# Mutating a minibinder against UPF0473 protein GTNG_2486

The target was UPF0473 protein GTNG_2486 from Geobacillus thermodenitrificans.

Target sequence: MEHGDRHITVVDEQGNEQLCEILFTFESDDFGKSYVFYYPVSAEAEDEDGETEVHVSAFIPGDENEEGELLPIETEEEWDMIEEVWNTFCAEQEEGEE

Starting binder sequence: NSNFSPRGMRLKKELIEAAAKFSIRNLMRMLDRLEKLARDDPELARLIRELRRVLRRAEAALGTEEADTIMNRAWYIFLQIMQIKARQ

This is the structural model for those sequences.
């Protein structure tokens, strides 16, 4: 019934569609790309502790030739930046809990 | 070859609620960058204006039960913006 959802359908490397929920996005000046952090919402995706692996893809907002297509992360430098973003996000939440 | 983090970023449920503040900040930055492109695209300009308004409402609602619902609306508009660019 609701149309205001935050789900995207992502095709994995096996060709299977997975329903995922957006966690947040991040804008990088250094790489000129945007990044979306998301996680699969199926019960099979949760581990024993109720935790789910977070996935990240790139996109370029305003790219005239993309159909909202998510792009792979291509370089180790990008992954290093992504890890710093994730660590910053996590650190901000620990501060907020106190 | 993998699109997954090699270091295993794990989502704990308590992080989901906290993501709204982080998301609002980053979506506003994205919209600042898209503003230039919207000068010749009235539909995009309308969606950007609407998303900013919804993000301000979400920010004002942080810490309340309504914040999550307002953020779902924000993500819906974000996805509409992404789909419009794909159609152009």
């Amino acid at each position: 019934m609701e149309h205001g959802d935050r789900h995207i359908t992502v095709v994995d490397e096996q060709g299977n569609e997975q329903l995922c929920e957006i966690l947040f996005t991040f804008e990088s000046d250094d790489f000129g790309k945007s990044y979306v952090f998301y996680y699969p919402v199926s019960a099979e995706a949760e581990d024993e502790d109720g935790e789910t692996e977070v996935h990240v893809s790139a996109f370029i907002p305003g790219d005239e030739n993309e159909e909202g297509e998510l792009l792979p992360i291509e370089t180790e430098e990008e992954w290093d930046m992504i890890e710093e973003v994730w660590n910053t996000f996590c650190a901000e939440q620990e501060e907020g809990e106190e | 070859n993998s699109n997954f983090s090699p270091r295993g970023m794990r989502l704990k449920k308590e992080l989901i609620e906290a993501a709204a503040k982080f998301s609002i900040r980053n979506l506003m930055r994205m919209l600042d960058r898209l503003e230039k492109l919207a000068r010749d695209d009235p539909e995009l300009a309308r969606l950007i204006r609407e998303l900013r308004r919804v993000l301000r409402r979400a920010e004002a609602a942080l810490g309340t039960e309504e914040a999550d619902t307002i953020m779902n609306r924000a993500w819906y508009i974000f996805l509409q913006i992404m789909q419009i660019k794909a159609r152009q």

All structures and binding changes described here were predicted by computation, and none was observed experimentally.

## Round 1: S to I at position 5, N to K at 72, M to F at 82

Together these mutations left predicted affinity about the same, and the starting design remained the running best. Binder I5 lost the serine's contact with target W79. K72 formed a salt bridge with target E21 but approached the like charge of target R6, while F82 reached beyond target F59 to P61 and G68. The pose shifted, and gains and losses may have cancelled.

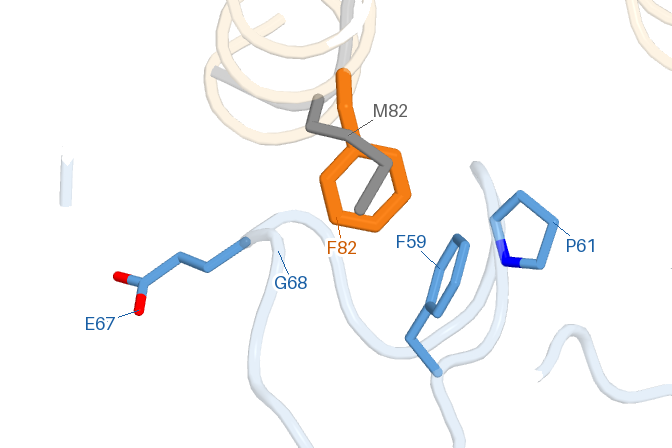
M to F at position 82, with the old side chain gray, the new one orange, and target F59, P61, E67 and G68 blue. These views use one predicted model apiece and draw its polar contacts as dashes; the text follows the consensus of the predictions, so the two can differ.

## Round 2: A to G at position 18

This mutation was favored by the calculation and gave a new running best. In the binder's first helix, A18 had rested against target Q93, whereas glycine only grazed target F89 and Q93. Glycine usually costs helix stability, so the gain suggests that space was tight here.

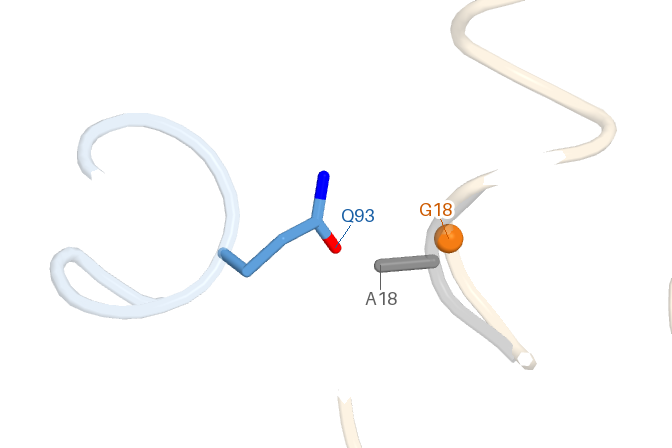
A to G at position 18, beside target Q93.

## Round 3: R to W at position 10, F to D at 22, F to N at 78

The combination brought a large predicted loss and was discarded. The binder could not be placed reliably, so its new contacts were unknown. The mutations removed R10's salt bridge to target D47 and put a charge where F22 had met target F24, V85 and F89. Either could have been costly, although no mutation was isolated. Binder F78 had only brushed target T25.

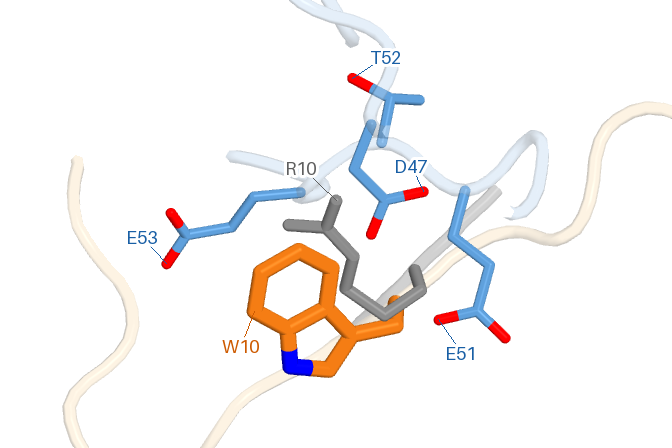
R to W at position 10, with target D47, E51, T52 and E53.

## Round 4: F to W at position 22

Predicted affinity hardly moved, so F22 stayed. Tryptophan kept the contacts with target F24, V85, F89 and E92, reached T88, and donated a hydrogen bond to E92. This largely hydrophobic patch apparently had room for a bigger ring without rewarding it.

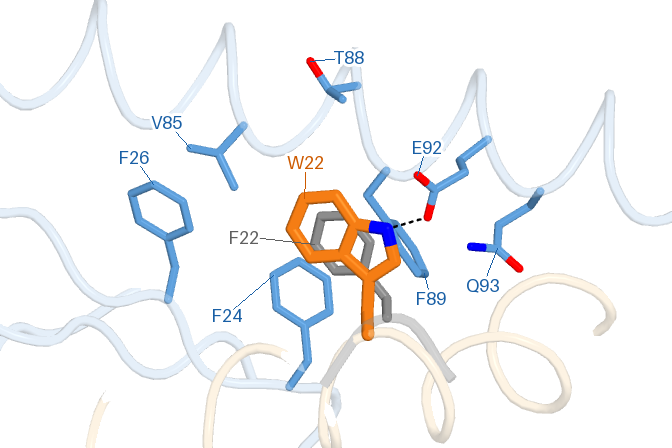
F to W at position 22, among target F24, V85, T88, F89 and E92.

## Round 5: F to W at position 4, M to I at 82, Q to Y at 83

A slight predicted gain carried all three mutations into the running best. In the binder's N-terminal loop, F4 had merely skimmed target W79. W4 lay against a broad surface including target V10, Y38 and P40, and hydrogen-bonded to H55. In the binder's third helix, I82 added target F59 to the existing P61 contact, and Y83 met target G68. The loop's contacts changed most, but that alone did not establish the source of the gain.

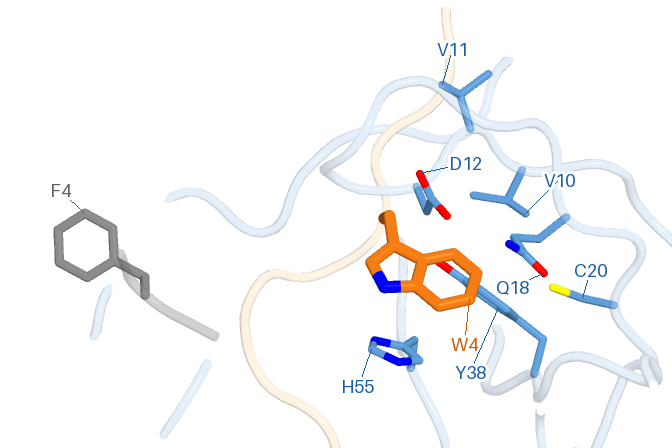
F to W at position 4, with the old binder laid onto the new pose near target V10, D12, Y38 and H55.

## Round 6: I to M at position 82

Restoring methionine made no clear difference to predicted binding, and I82 was retained. Both hydrophobic side chains lay against target F59 and P61. Their equivalence suggests that the preceding gain owed more to binder position 4 or 83.

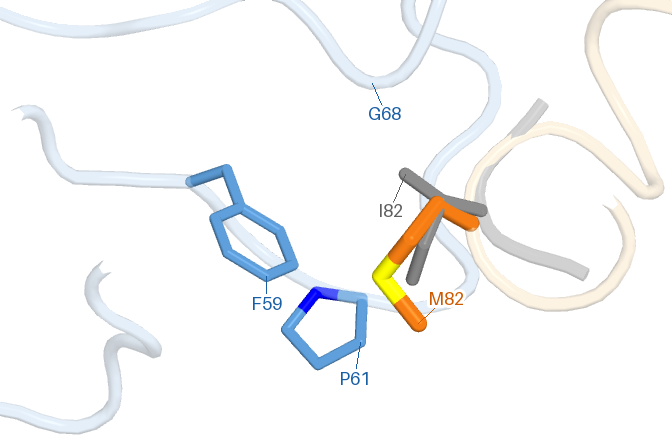
I to M at position 82, beside target F59, P61 and G68.

## Round 7: L to T at position 37

Predicted affinity decreased, and leucine was kept. Binder L37 had made only glancing contact with target G62, and threonine made no consistent contact, so the interface offered little explanation. Threonine branches close to the backbone and may have suited the binder's first helix less well.

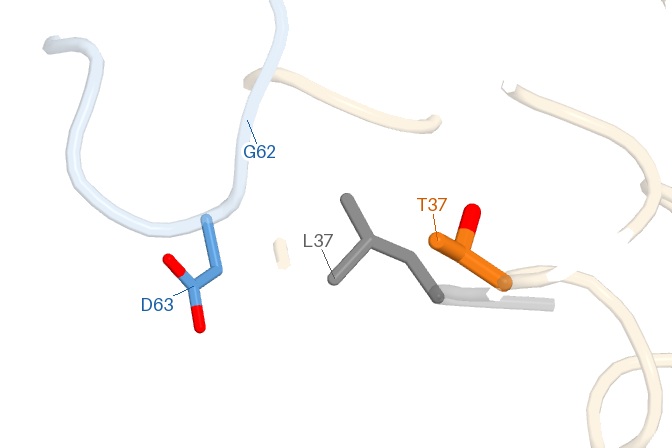
L to T at position 37, near target G62 and D63.

## Round 8: G to V at position 18

Valine was strongly disfavored by the calculation and was dropped. In the running best, the G18 backbone hydrogen-bonded to target Q93; with valine, no dependable binding arrangement emerged. Since glycine had also outperformed alanine, the likely reason was that a side chain here obstructed the helix's close approach to the target.

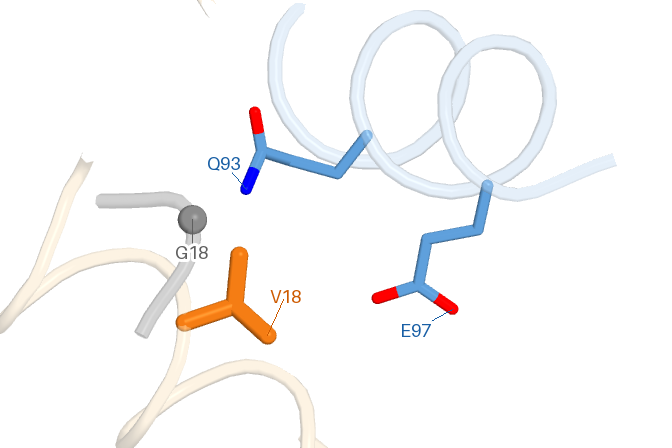
G to V at position 18, with target Q93 and E97.

## Round 9: L to N at position 11

This mutation was predicted to weaken binding and was rejected. Binder L11 had nestled against target L23, T52 and V54 while pairing its backbone with T52. Asparagine only skirted target D49, G50 and E51, and the binder moved. A polar amide probably could not replace leucine as a hydrophobic anchor for the loop.

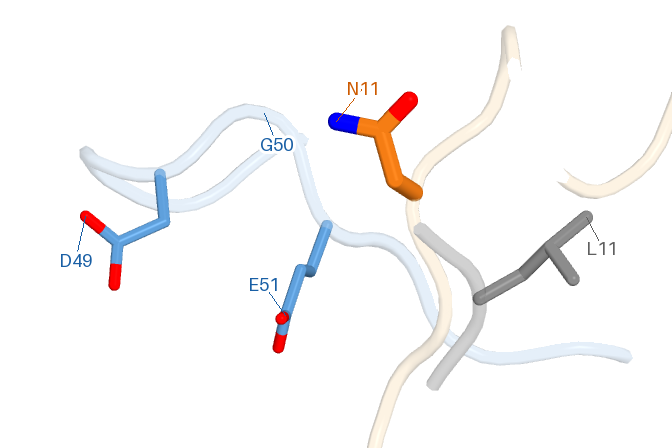
L to N at position 11, with the old binder superimposed on the new pose beside target D49, G50 and E51.

## Round 10: L to K at position 37

The calculation was essentially indifferent to lysine, so L37 remained. Light contact with target G62 gave way to equally light contact with target I60 and P61. Lysine and leucine both favor helices more than threonine does, which fits the idea that this position mattered mainly to the binder's own structure.

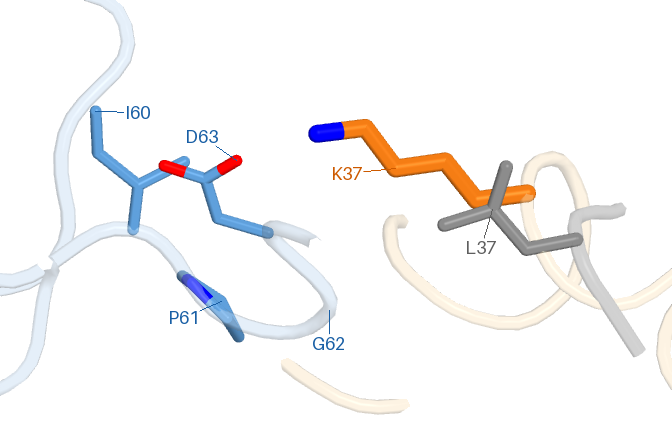
L to K at position 37, near target I60, P61, G62 and D63.

## Round 11: I to F at position 16, L to M at 79, I to W at 82

The result was a predicted loss, and none of the mutations was kept. Binder F16 reached beyond target Y39 to L23, T52 and V54, while binder L11 lost its hold on target L23 and V54. M79 left target I8 and I22 for P61 and G62, and W82 exchanged target F59 for G32, K33 and S34. The larger rings may have forced the accompanying shift in pose, but their separate effects were unresolved.

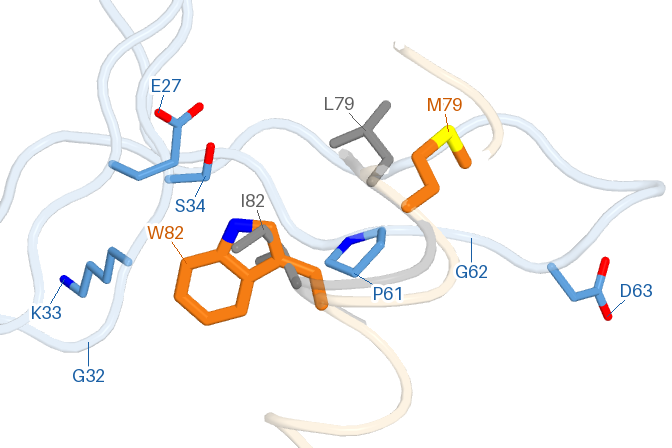
I to W at position 82 and L to M at 79, with the old binder laid onto the new pose near target G32, K33, S34, P61 and G62.

## Round 12: S to Q at position 23

Predicted affinity increased, and Q23 entered the running best. Serine, in the binder's first helix, had touched target F24 and hydrogen-bonded to the backbone of target L23. Glutamine lay along target F24 and T25 and hydrogen-bonded to both the backbone and side chain of T25. Its longer reach and its amide, which can both donate and accept hydrogen bonds, plausibly matched this strand better.

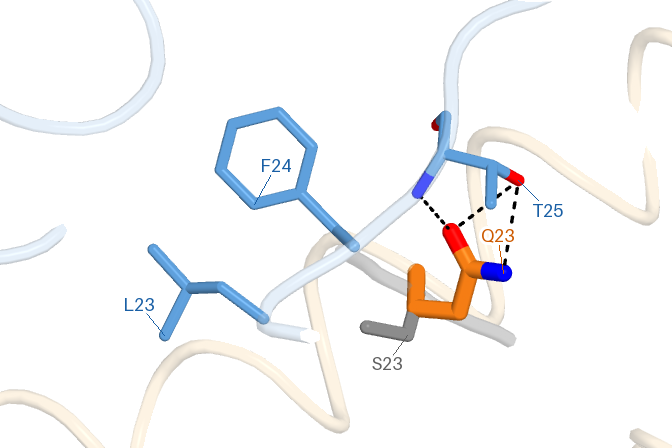
S to Q at position 23, alongside target L23, F24 and T25.

## Round 13: K to P at position 12, G to A at 18, N to D at 72

This set was disfavored by the calculation, leaving the running best unchanged. Binder P12 kept contact with target E51, A18 pressed against target Q93, and D72 replaced a hydrogen bond to target R6 with a salt bridge. Alanine was a reasonable suspect given round 2, although proline could also have restricted the binder's loop.

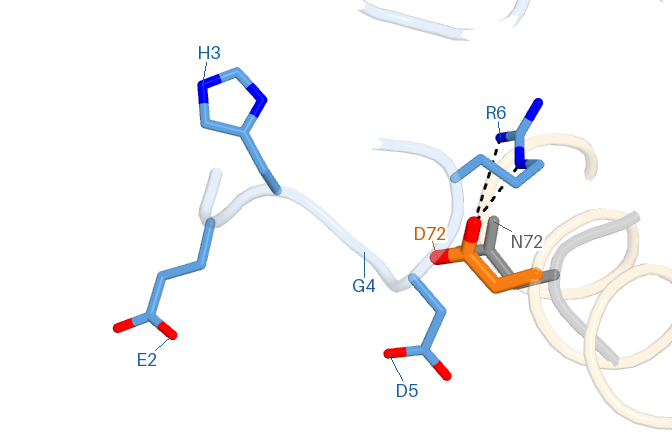
N to D at position 72, with target G4, D5 and R6.

## Round 14: R to Y at position 7

Tyrosine was predicted to weaken binding, so arginine stayed. Binder R7 had rested on target W79 and formed a salt bridge with E76. Y7 retained target W79, touched E83 and hydrogen-bonded to D80, but the pose shifted and binder W4 lost target V10, D12 and Q18. This acidic helix seemed to prefer a positive partner to a neutral ring.

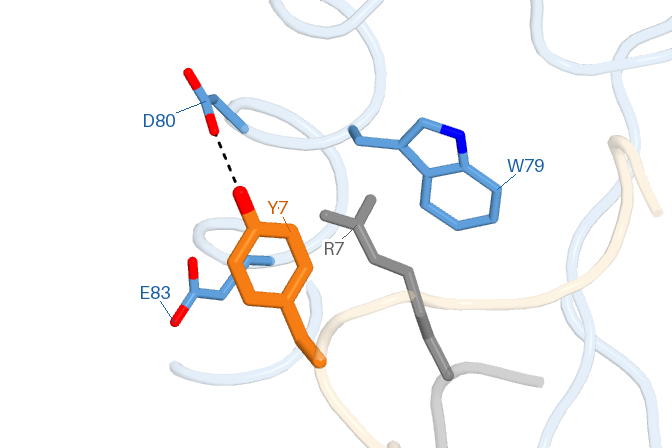
R to Y at position 7, with the old binder overlaid on the new pose beside target W79, D80 and E83.

## Round 15: W to F at position 4, L to Y at 15, Y to R at 83

Predicted affinity increased slightly, and the triple mutant became the running best. Where binder L15 had contacted target Q93, Y15 also covered F89, C90 and E94, hydrogen-bonding to E94. R83 lay against target P61 and D63 and hydrogen-bonded to the G62 backbone, while binder R7 gained salt bridges to target D80 and E83. These additions may have outweighed the loss of W4's broad footprint, as F4 found no lasting partner.

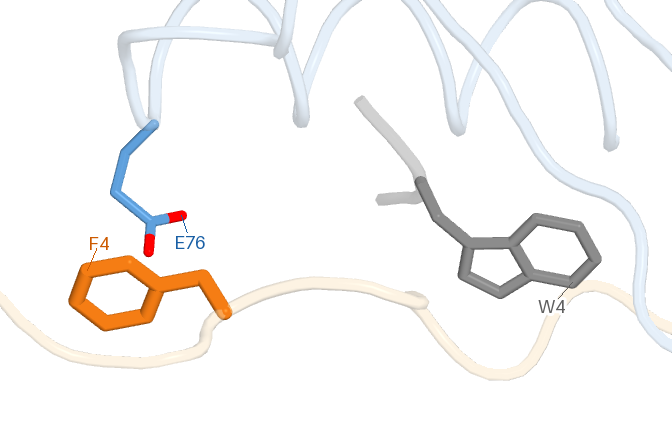
W to F at position 4, with the old binder laid onto the new pose and target E76 shown.

## Round 16: Y to M at position 15

Neither a clear gain nor a clear loss was predicted, and Y15 was kept. Methionine gave up the hydrogen bond to target E94 but retained F89 and Q93 and reached W86. The tyrosine hydroxyl therefore appeared dispensable when other nonpolar contacts were available.

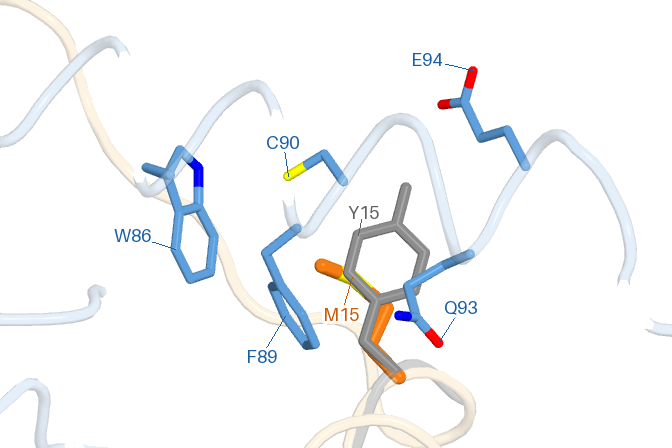
Y to M at position 15, among target W86, F89, C90, Q93 and E94.

## Round 17: F to L at position 22

Leucine left predicted binding roughly level, and the running best kept F22. The smaller side chain held target F24 and F89 but lost V85 and E92. Taken with the tryptophan result, this suggested that covering the target's aromatic residues mattered more than exact size.

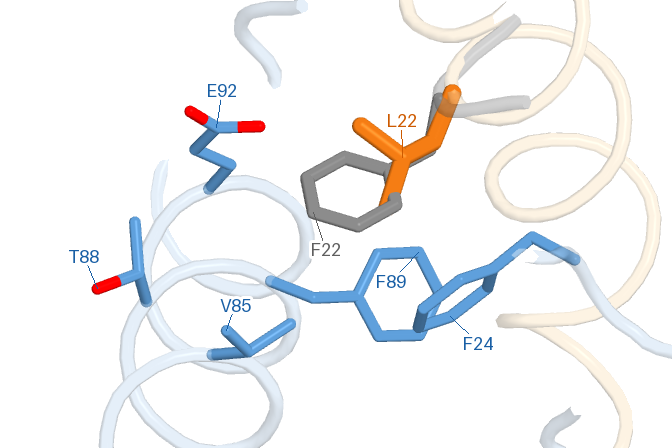
F to L at position 22, with target F24, V85, F89 and E92.

## The final design

The best design overall came from round 15, and its predicted gain over the start was large. It carried A to G at position 18, S to Q at 23, L to Y at 15, M to I at 82 and Q to R at 83, with position 4 back at phenylalanine.

Final binder sequence: NSNFSPRGMRLKKEYIEGAAKFQIRNLMRMLDRLEKLARDDPELARLIRELRRVLRRAEAALGTEEADTIMNRAWYIFLQIIRIKARQ

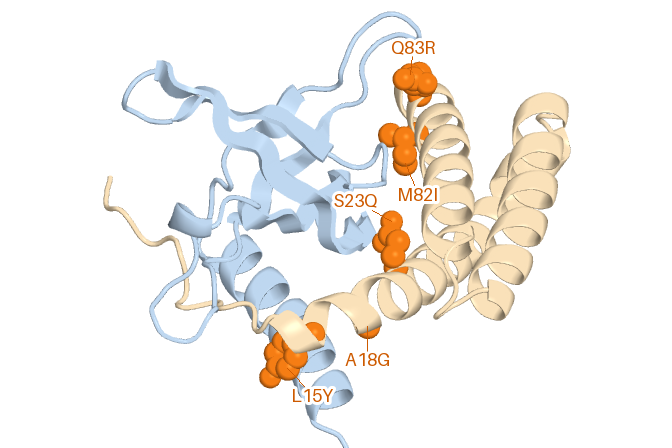
The whole final complex, with the target pale blue, the binder pale orange, and side chains that differ from the start as orange spheres.

## What this target wants from a binder

Along the binder's first helix, the predictions favored sizeable, largely nonpolar side chains around target F89: phenylalanine, tryptophan or leucine at position 22, and tyrosine or methionine at 15. The clearest individual predicted gains came from glycine at 18, close to target Q93, and glutamine at 23, hydrogen-bonded to target T25.

In the binder's N-terminal loop, they favored arginine at position 7, facing target E76, D80 and E83, and leucine at 11, against target L23, Y39 and W86. Binder M9 and L11 also paired their backbones with target V54 and T52. In the third helix, isoleucine and methionine served equally at 82, beside target P61, while binder W75 covered target R6, I22 and T25. Binder M9 and W75 were never varied, so their importance rests on modelled contacts alone.

The predictions argued against valine at binder position 18 above all, and against asparagine at 11, tyrosine at 7 and threonine at 37. Aspartate at 22 and large rings at 16 and 82 were suspect, though tested only in combinations. Extra contacts alone did not reliably raise predicted affinity; the favored designs kept their hydrophobic anchors, complemented the target's negative charge and left room where the two proteins came closest.